Mutations in a minibinder against the ATP synthase epsilon chain

The target is the ATP synthase epsilon chain from Bacilli.

Target sequence: MKLKIVSPMGQFFEGEVEGFVINTKEGQQTVLEEHIDCLSFFDYSEISILDAVASDPIFVALGYLHLVQNEANIMAQFASTDAEQAERIFERLNKRKQTESRRSDDKRIF

Starting binder sequence: GVLSYRIISAGGRYLFELRFRDEDGRRVIIRVPFDRDGNPLVFPFDENFRPVPVSEEMEEEAIRIARELRRQQ

Predicted structure:
């Protein structure tokens, strides 16, 4: 199956994989070929790529998984192979997101 | 301003894809997902779905339009 991981800094990963494991707000999902189409959101997740060669985990923050026709597209505000960096960035971004959303919802008119 | 939009949905979740033309005439695609708490994220791309920067004004307009579309659902 094709997996793409993209952030505002650019394309982080693109390749054919046997599958991957991701933690979304619905829980841990193991995605293989023949997985049903889905749209799932995540706050922070390790992504473990399932292939014949052990791959380093990828860490993503604040985004979504969109799976359609055996192509998985992961869009994240931040992606990295450095777990400590990803966790620090996630906490900073998550605080900003929550503050802006509450203020926007309370005070903005469409 | 916005040229067109489409709505991607699954399981009661929505991803709004908005197409804009910037002042240079280039097309920009902005995807705005909303989580269950109603918090938007903004993902701007060029026509080849490569990440591109956009102005804060364009991000705010994209969120405004996406919130209106979400309310109509």
């Amino acid at each position: 199956m094709k997996l793409k991981i993209v952030s505002p800094m650019g394309q982080f990963f693109e390749g054919e994989v046997e599958g991957f494991v991701i933690n979304t707000k619905e829980g841990q999902q193991t995605v293989l070929e023949e997985h049903i189409d889905c749209l799932s959101f995540f706050d922070y997740s390790e992504i473990s790529i399932l292939d014949a060669v052990a791959s380093d985990p990828i860490f993503v923050a604040l985004g979504y998984l969109h799976l359609v026709q055996n192509e998985a597209n992961i869009m994240a505000q931040f992606a990295s192979t450095d777990a400590e960096q990803a966790e620090r960035i996630f906490e900073r971004l998550n605080k900003r997101k929550q503050t802006e959303s509450r203020r926007s919802d309370d005070k903005r008119i469409f | 301003g916005v040229l067109s939009y489409r709505i991607i949905s699954a399981g009661g979740r929505y991803l709004f894809e908005l197409r804009f033309r910037d002042e240079d005439g280039r097309r920009v695609i902005i995807r705005v997902p909303f989580d269950r708490d109603g918090n938007p994220l903004v993902f701007p791309f060029d026509e080849n779905f490569r990440p591109v920067p956009v102005s804060e004004e364009m991000e705010e307009e994209a969120i405004r339009i996406a919130r209106e579309l979400r309310r109509q659902q």

All the structures and binding effects described here are computed, and none has been measured.

The predicted effect of the first variant, Tyr14Met/Pro51Asn, is weaker binding. Binder Pro51 sits in a loop against target Val6, Ser7, Pro8 and Gly10, while Tyr14, on the binder's second strand, only grazes target Leu39 and Phe41. The variant cannot be placed reliably on the target. Losing the proline's packing seems the likelier cause, though the two mutations are not separated. The starting design remains the parent sequence.

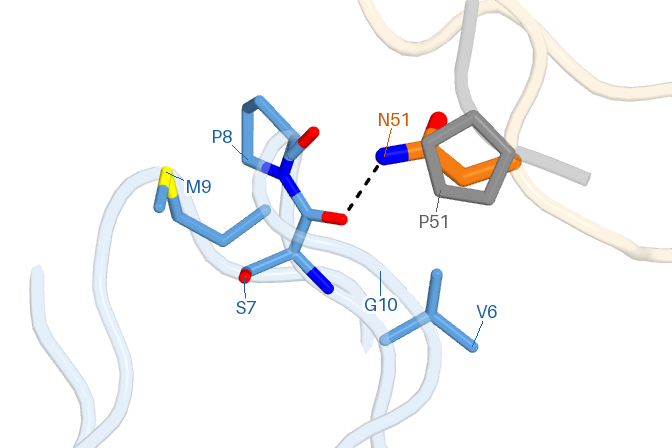
Pro51Asn beside target Val6, Ser7, Pro8, Met9 and Gly10, with the old side chain gray, the new one orange and target residues blue. Each close-up shows one of several predicted models, with close polar atoms joined by dashes; a bond that most other predictions lack is treated as absent in the text.

For binding to the target, Arg67Leu/Glu68Leu is predicted to be neutral. Both positions are on the binder's helix. Leu67 gives up the arginine's salt bridge to target Asp105, and position 68 has no lasting contact either way. Binder Asn39 also stops packing against target Lys97. Neither lost contact appears to matter much, and the parent sequence stays.

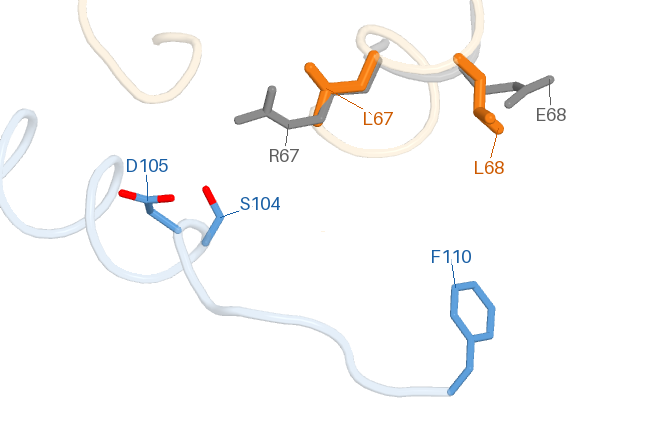
Arg67Leu/Glu68Leu with target Ser104, Asp105 and Phe110.

Computed affinity for Arg13Ile/Pro33Ala declines from that of the parent sequence. Arg13, on the binder's second strand, forms a salt bridge with target Glu26 and lies across target Leu39 and Phe41. Pro33, on the third strand, rests against target Phe41 and Tyr64. No dependable complex emerges. Isoleucine cannot pair with a carboxylate and alanine offers the rings less surface, so either could be responsible.

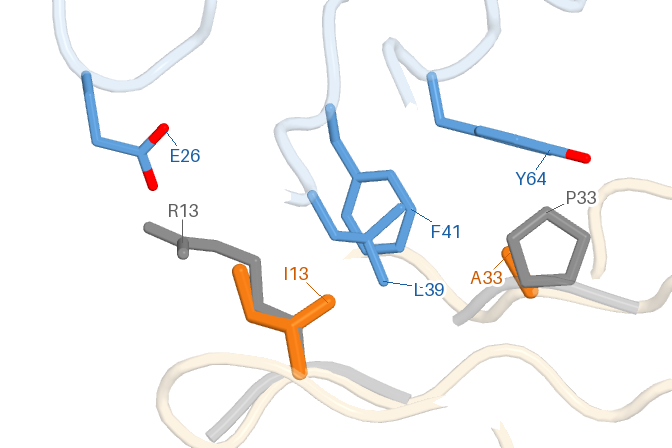
Arg13Ile/Pro33Ala with target Glu26, Leu39, Phe41 and Tyr64.

If Arg13Lys/Leu41Ser is applied to the binder, binding is expected to go down. The variant's placement is uncertain, leaving only the old contacts to reason from. Lysine keeps the charge facing target Glu26 but lacks arginine's flat guanidinium group. Serine removes the fourth-strand leucine that lies against target Leu62 and Lys97, plausibly a costly loss of nonpolar packing.

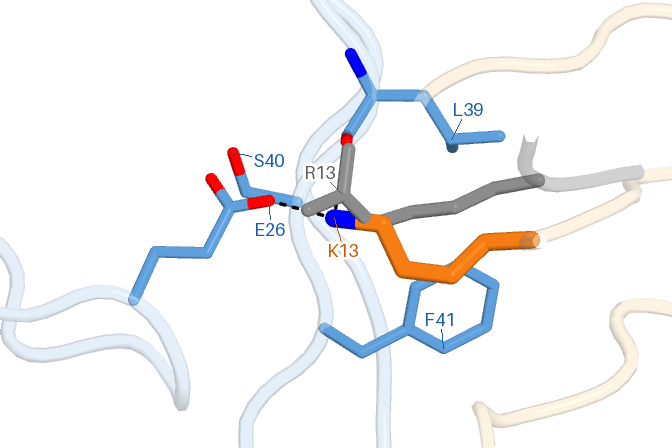
Arg13Lys with target Glu26, Leu39, Ser40 and Phe41.

The modelled effect of Arg64Lys is that binding gets neither stronger nor weaker. This helix position makes no persistent target contact with either side chain, and the charge is conserved. The mutation is not kept.

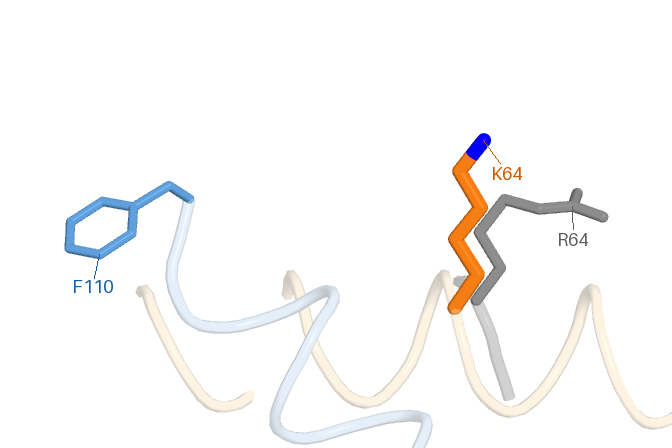
Arg64Lys with target Phe110.

For predicted binding, Arg31Phe/Leu41Ile is strongly detrimental. Arg31, on the binder's third strand, only brushes target Tyr64 in the parent sequence, and binder Leu41 meets target Leu62 and Lys97. There is no trustworthy bound structure to inspect. A rigid ring at 31 may fit poorly, or branching close to the backbone at 41 may spoil the packing.

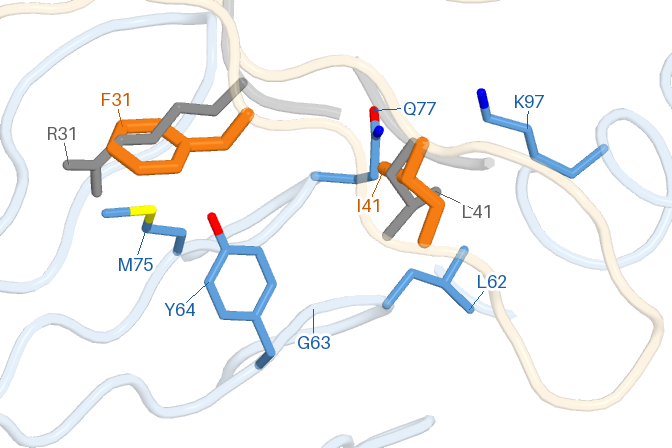
Arg31Phe/Leu41Ile with target Leu62, Tyr64, Met75, Gln77 and Lys97.

Computed affinity for Arg31Gln/Asn39Ala shows no real departure from the parent sequence. Binder Gln31 gains a hydrogen bond to target Tyr64. In the binder loop, Asn39 lies against target Lys97 and Ser101, whereas alanine scarcely reaches the lysine. Binder Arg13 also loses its packing with target Glu26, and binder Asp35 its salt bridge to target Lys97. Gains and losses may cancel, and the variant is set aside.

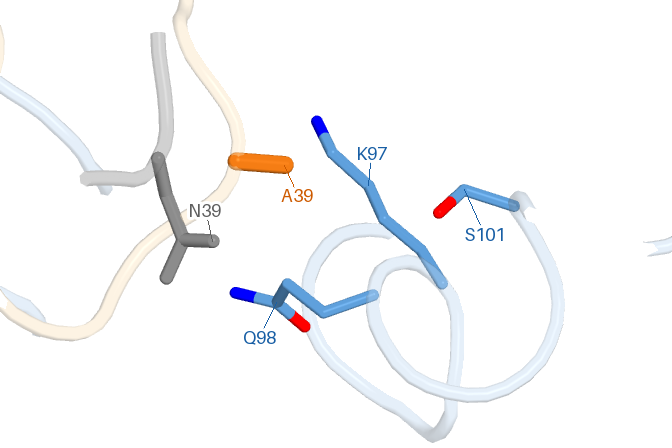
Asn39Ala with target Lys97, Gln98 and Ser101.

If Arg36Glu is applied, modelled binding stays flat. The loop arginine donates a hydrogen bond to the backbone of target Lys25, while glutamate only skims that residue. The binder shifts, and its Asp35 loses the salt bridge to Lys25. The loop seems to tolerate the charge reversal, but the parent sequence is unchanged.

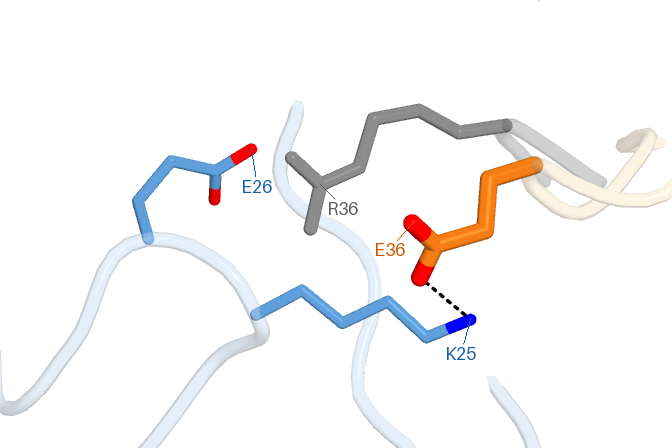
Arg36Glu with target Lys25 and Glu26.

The expected effect of Ile63Arg/Arg64Met is that binding is neither strengthened nor weakened. Neither helix position holds a target contact before or after. The binder shifts, losing the salt bridge from its Asp35 to target Lys25 and the packing of its Asn39 against target Lys97, apparently at little cost. Neither mutation is retained.

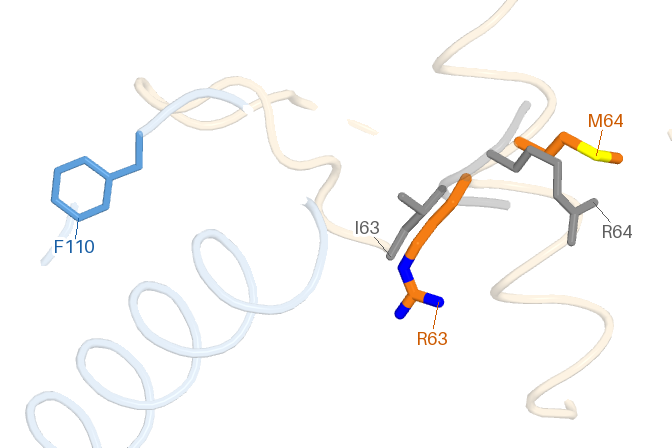
Ile63Arg/Arg64Met with target Phe110.

For binding to the target, Leu15Tyr/Glu68Ile is predicted to be very detrimental. Leu15, on the binder's second strand, sits against target Tyr64, while binder Glu68 has no stable partner. The variant finds no convincing placement. Since position 68 accepted leucine earlier, suspicion falls on Tyr15, whose ring and hydroxyl may not fit the space that leucine fills.

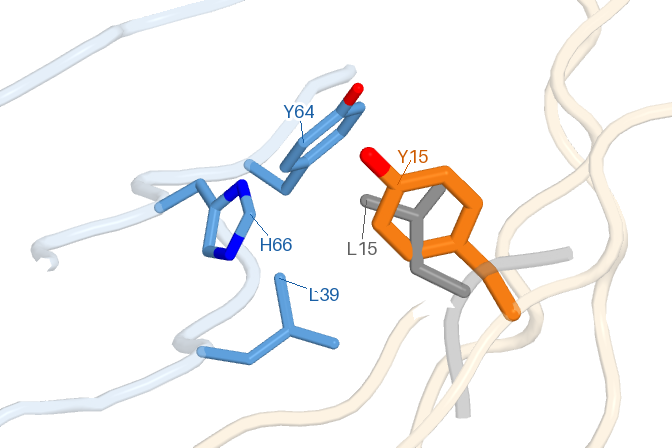
Leu15Tyr with target Leu39, Tyr64 and His66.

Computed affinity for Ile8Val/Arg36Met is about level with the parent sequence. On the binder's first strand, valine rests against target His66 as isoleucine does, so the extra carbon seems dispensable. Met36 gives up the arginine's hydrogen bond to the backbone of target Lys25 and finds no replacement, again suggesting that this bond contributes little. The variant is not carried forward.

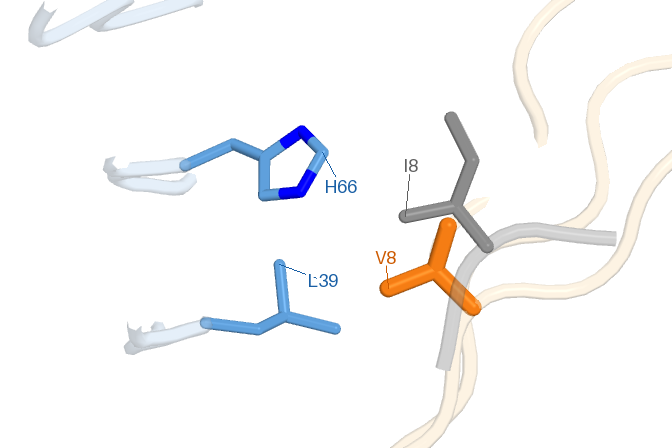
Ile8Val with target Leu39 and His66.

If Arg36Glu/Pro40Ile is applied to the binder, binding is predicted to go up. Glu36 loses the hydrogen bond to the backbone of target Lys25, and Ile40, in the same loop, lightly touches target Lys97 where proline has no lasting contact. Binder Asp37 gains a salt bridge to Lys25 as binder Asp35 loses one to Lys97. Arg36Glu alone is neutral, so the gain seems to need Pro40Ile, by itself or in combination. Perhaps removing the proline lets the loop settle differently. Both mutations enter the parent sequence.

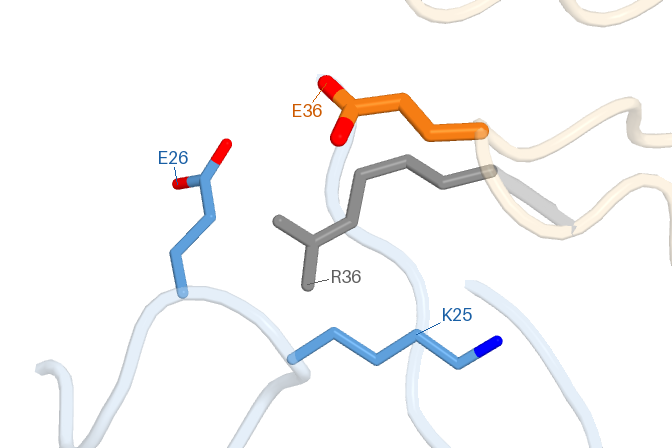
Arg36Glu with target Lys25 and Glu26.

The modelled effect of Ala10Ile/Arg13Asn is stronger binding. Ala10, on the binder's first strand, only just reaches target Leu39, whereas isoleucine lies against both target Cys38 and Leu39. Binder Asn13 replaces the salt bridge to target Glu26 with a hydrogen bond. Like the arginine, it also bonds to the backbone of target Leu39 and sits against that residue and target Phe41. Covering more nonpolar surface at position 10 is a plausible source of the gain, although this variant alone cannot divide the credit. The parent sequence takes up both mutations.

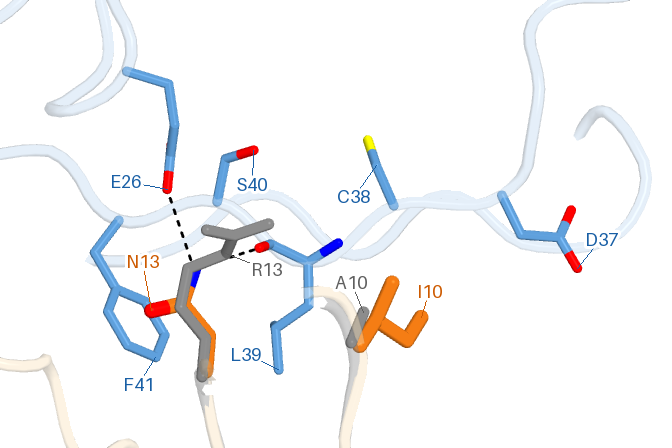
Ala10Ile/Arg13Asn with target Glu26, Cys38, Leu39 and Phe41.

For predicted binding, Ile8Leu is detrimental. Binder Ile8 packs against target His66, but leucine makes only glancing contact with it and with target Leu39. Valine keeps the histidine contact in the earlier variant, so shape probably matters more than size. Isoleucine and valine both branch at the beta carbon, which suits a strand and may put a methyl group where the histidine can meet it. Isoleucine stays.

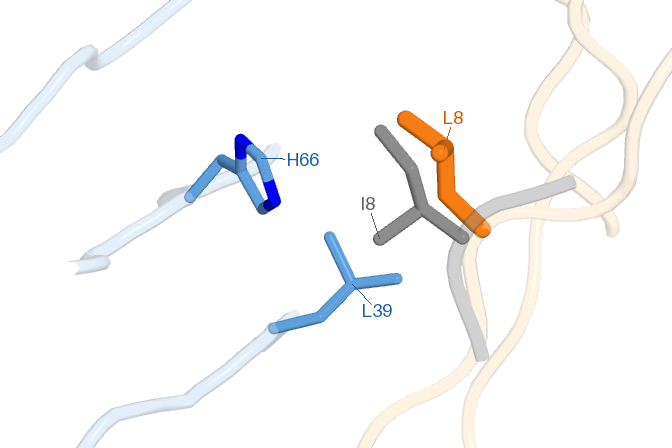
Ile8Leu with target Leu39 and His66.

Computed affinity for Asn39Asp improves greatly on the parent sequence. The binder's loop aspartate keeps the asparagine's packing against target Lys97 and adds a hydrogen bond to the backbone of Gln98, in the same target helix. Elsewhere, binder Asp35 comes to rest against target Lys25, and binder Arg31 loses a hydrogen bond that it makes to target Tyr64 in the parent sequence. Asparagine and aspartate are nearly the same size, so the gain probably reflects the new bond and a negative charge near the lysine, though no salt bridge appears between them. This variant becomes the parent sequence.

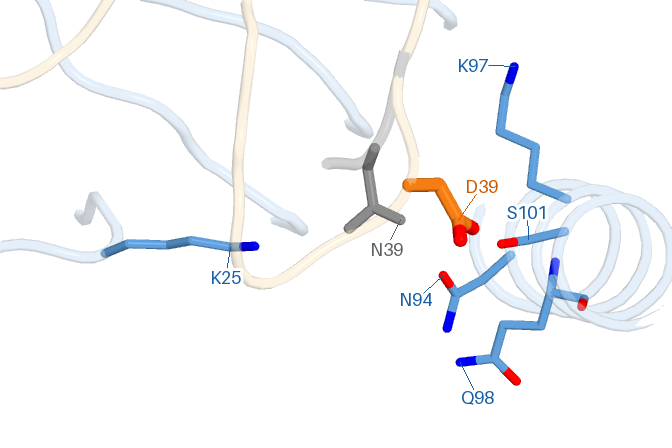
Asn39Asp with target Lys25, Asn94, Lys97, Gln98 and Ser101.

If Arg50Asn is applied, binding is expected to go down sharply. Arg50, in a binder loop, has no persistent target partner, and asparagine merely brushes target Lys4 and Gln11. Binder Asp35 loses its packing against target Lys25 and Phe41, as does binder Asp39 against target Lys97, while binder Leu41 and Phe43 pick up target Gln77 and Gly63, respectively. The local contacts do not explain so large a loss. The arginine may support the binder's own structure, and it is retained.

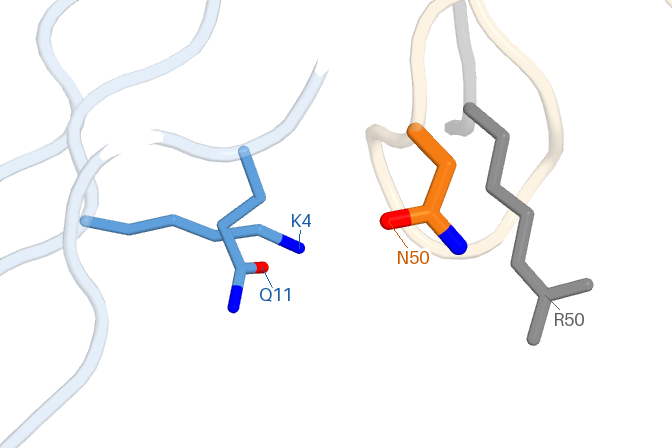
Arg50Asn with target Lys4 and Gln11.

The predicted effect of Asn13Arg is that binding gets neither stronger nor weaker. Restoring the binder's original arginine brings back the salt bridge to target Glu26 in place of the asparagine's two hydrogen bonds, and packing against target Leu39 and Phe41 persists. The two side chains seem about equally suitable, which points to Ile10 as the main contributor in Ala10Ile/Arg13Asn. The parent sequence keeps Asn13.

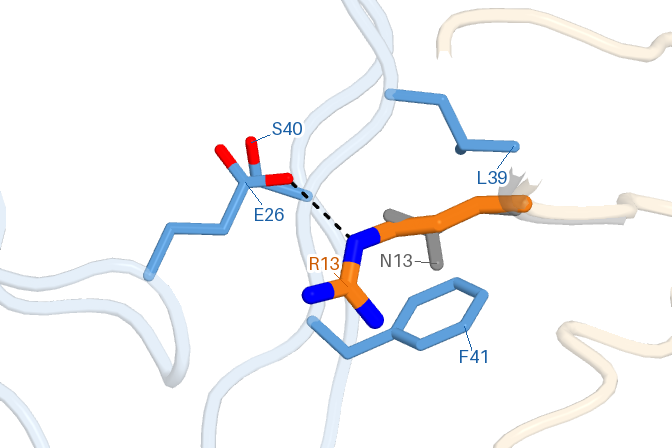
Asn13Arg with target Glu26, Leu39, Ser40 and Phe41.

For modelled binding, Val2Ala/Arg31His is highly detrimental. Position 2, on the binder's first strand, has no lasting target contact with either residue. Binder Arg31 now forms a hydrogen bond to target His66, whereas the shorter histidine bonds to and lies against target Tyr64. The binder shifts, taking its Ile8 off target His66 and its Asp35 off target Lys25, and bringing its Asp39 near the like charge of target Glu100. Binder Phe43 gains contact with target Gly63, and Asp35 escapes the like charge of target Asp43, but these changes evidently do not compensate. Neither mutation is kept.

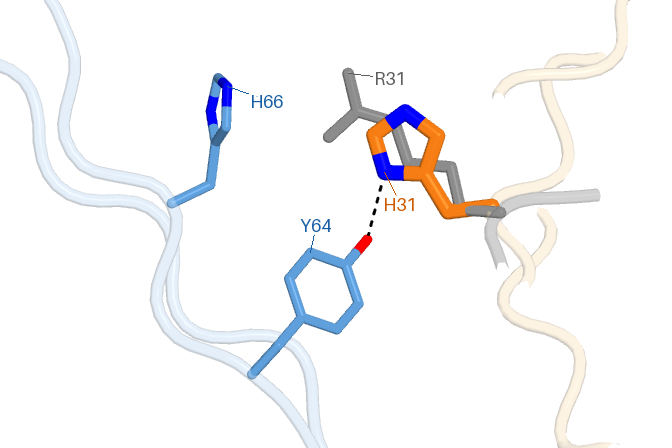
Arg31His with target Tyr64 and His66.

Computed affinity for Arg31His alone falls far below that of the parent sequence. Histidine again trades the bond to target His66 for a bond and packing with target Tyr64. The binder again moves, its Phe43 meeting target Gly63 and its Asp35 losing the packing against target Lys25. This mutation is therefore enough to cause a large loss without Val2Ala. A bond to Tyr64 is probably not harmful in itself, since glutamine makes one in an earlier, neutral variant. More likely a ring fits poorly here, as the Phe31 variant also suggests, or the arginine's reach to His66 matters more in this parent sequence.

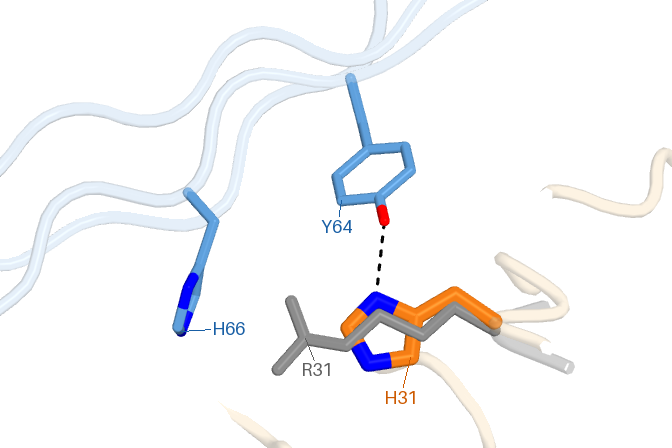
Arg31His as a single mutation, with target Tyr64 and His66.

The best design overall carries Ala10Ile/Arg13Asn/Arg36Glu/Asn39Asp/Pro40Ile. It is predicted to bind far better than the starting design, and its interface is modelled with confidence.

Final binder sequence: GVLSYRIISIGGNYLFELRFRDEDGRRVIIRVPFDEDGDILVFPFDENFRPVPVSEEMEEEAIRIARELRRQQ

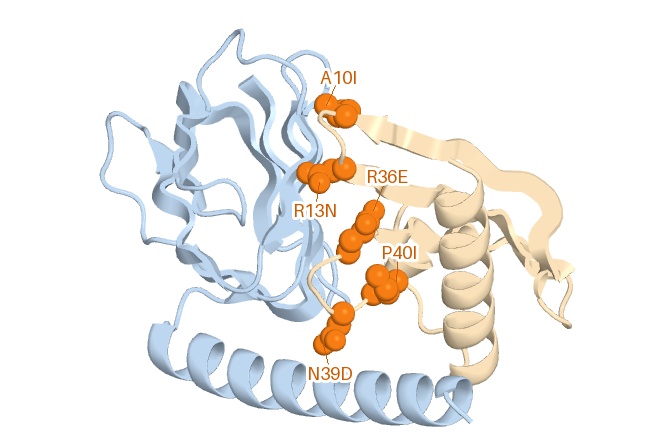
The whole final complex, with the target pale blue, the binder pale orange and the side chains that differ from the start shown as orange spheres.

The predictions favor a binder whose strands lay closely fitting nonpolar side chains over target Cys38, Leu39, Phe41, Tyr64 and His66. That means a beta-branched residue at binder position 8, isoleucine at 10, and probably leucine at 15 and proline at 33. At 13, asparagine or arginine can engage target Glu26 while covering the neighbouring nonpolar surface. Binder Leu41, against target Leu62 and Lys97, and binder Pro51, against the target loop around Pro8, also look worth keeping, though like 15 and 33 they are mutated only in pairs. Binder Phe43 and Phe45 cover target Met75, and the backbone of binder Val42 bonds to target Gln77, but no variant tests these three.

Among the polar contacts, the predictions favor aspartate at binder position 39, beside target Lys97 and Gln98, within an acidic loop that also faces target Lys25 and carries Glu36 together with Ile40. They favor keeping arginine at 31, where it reaches target His66, and at 50, despite its lack of a target partner. They argue against leucine at 8, histidine at 31 and asparagine at 50, and less certainly against tyrosine at 15, phenylalanine at 31 and replacing Leu41. The mutations confined to the binder's helix make little predicted difference.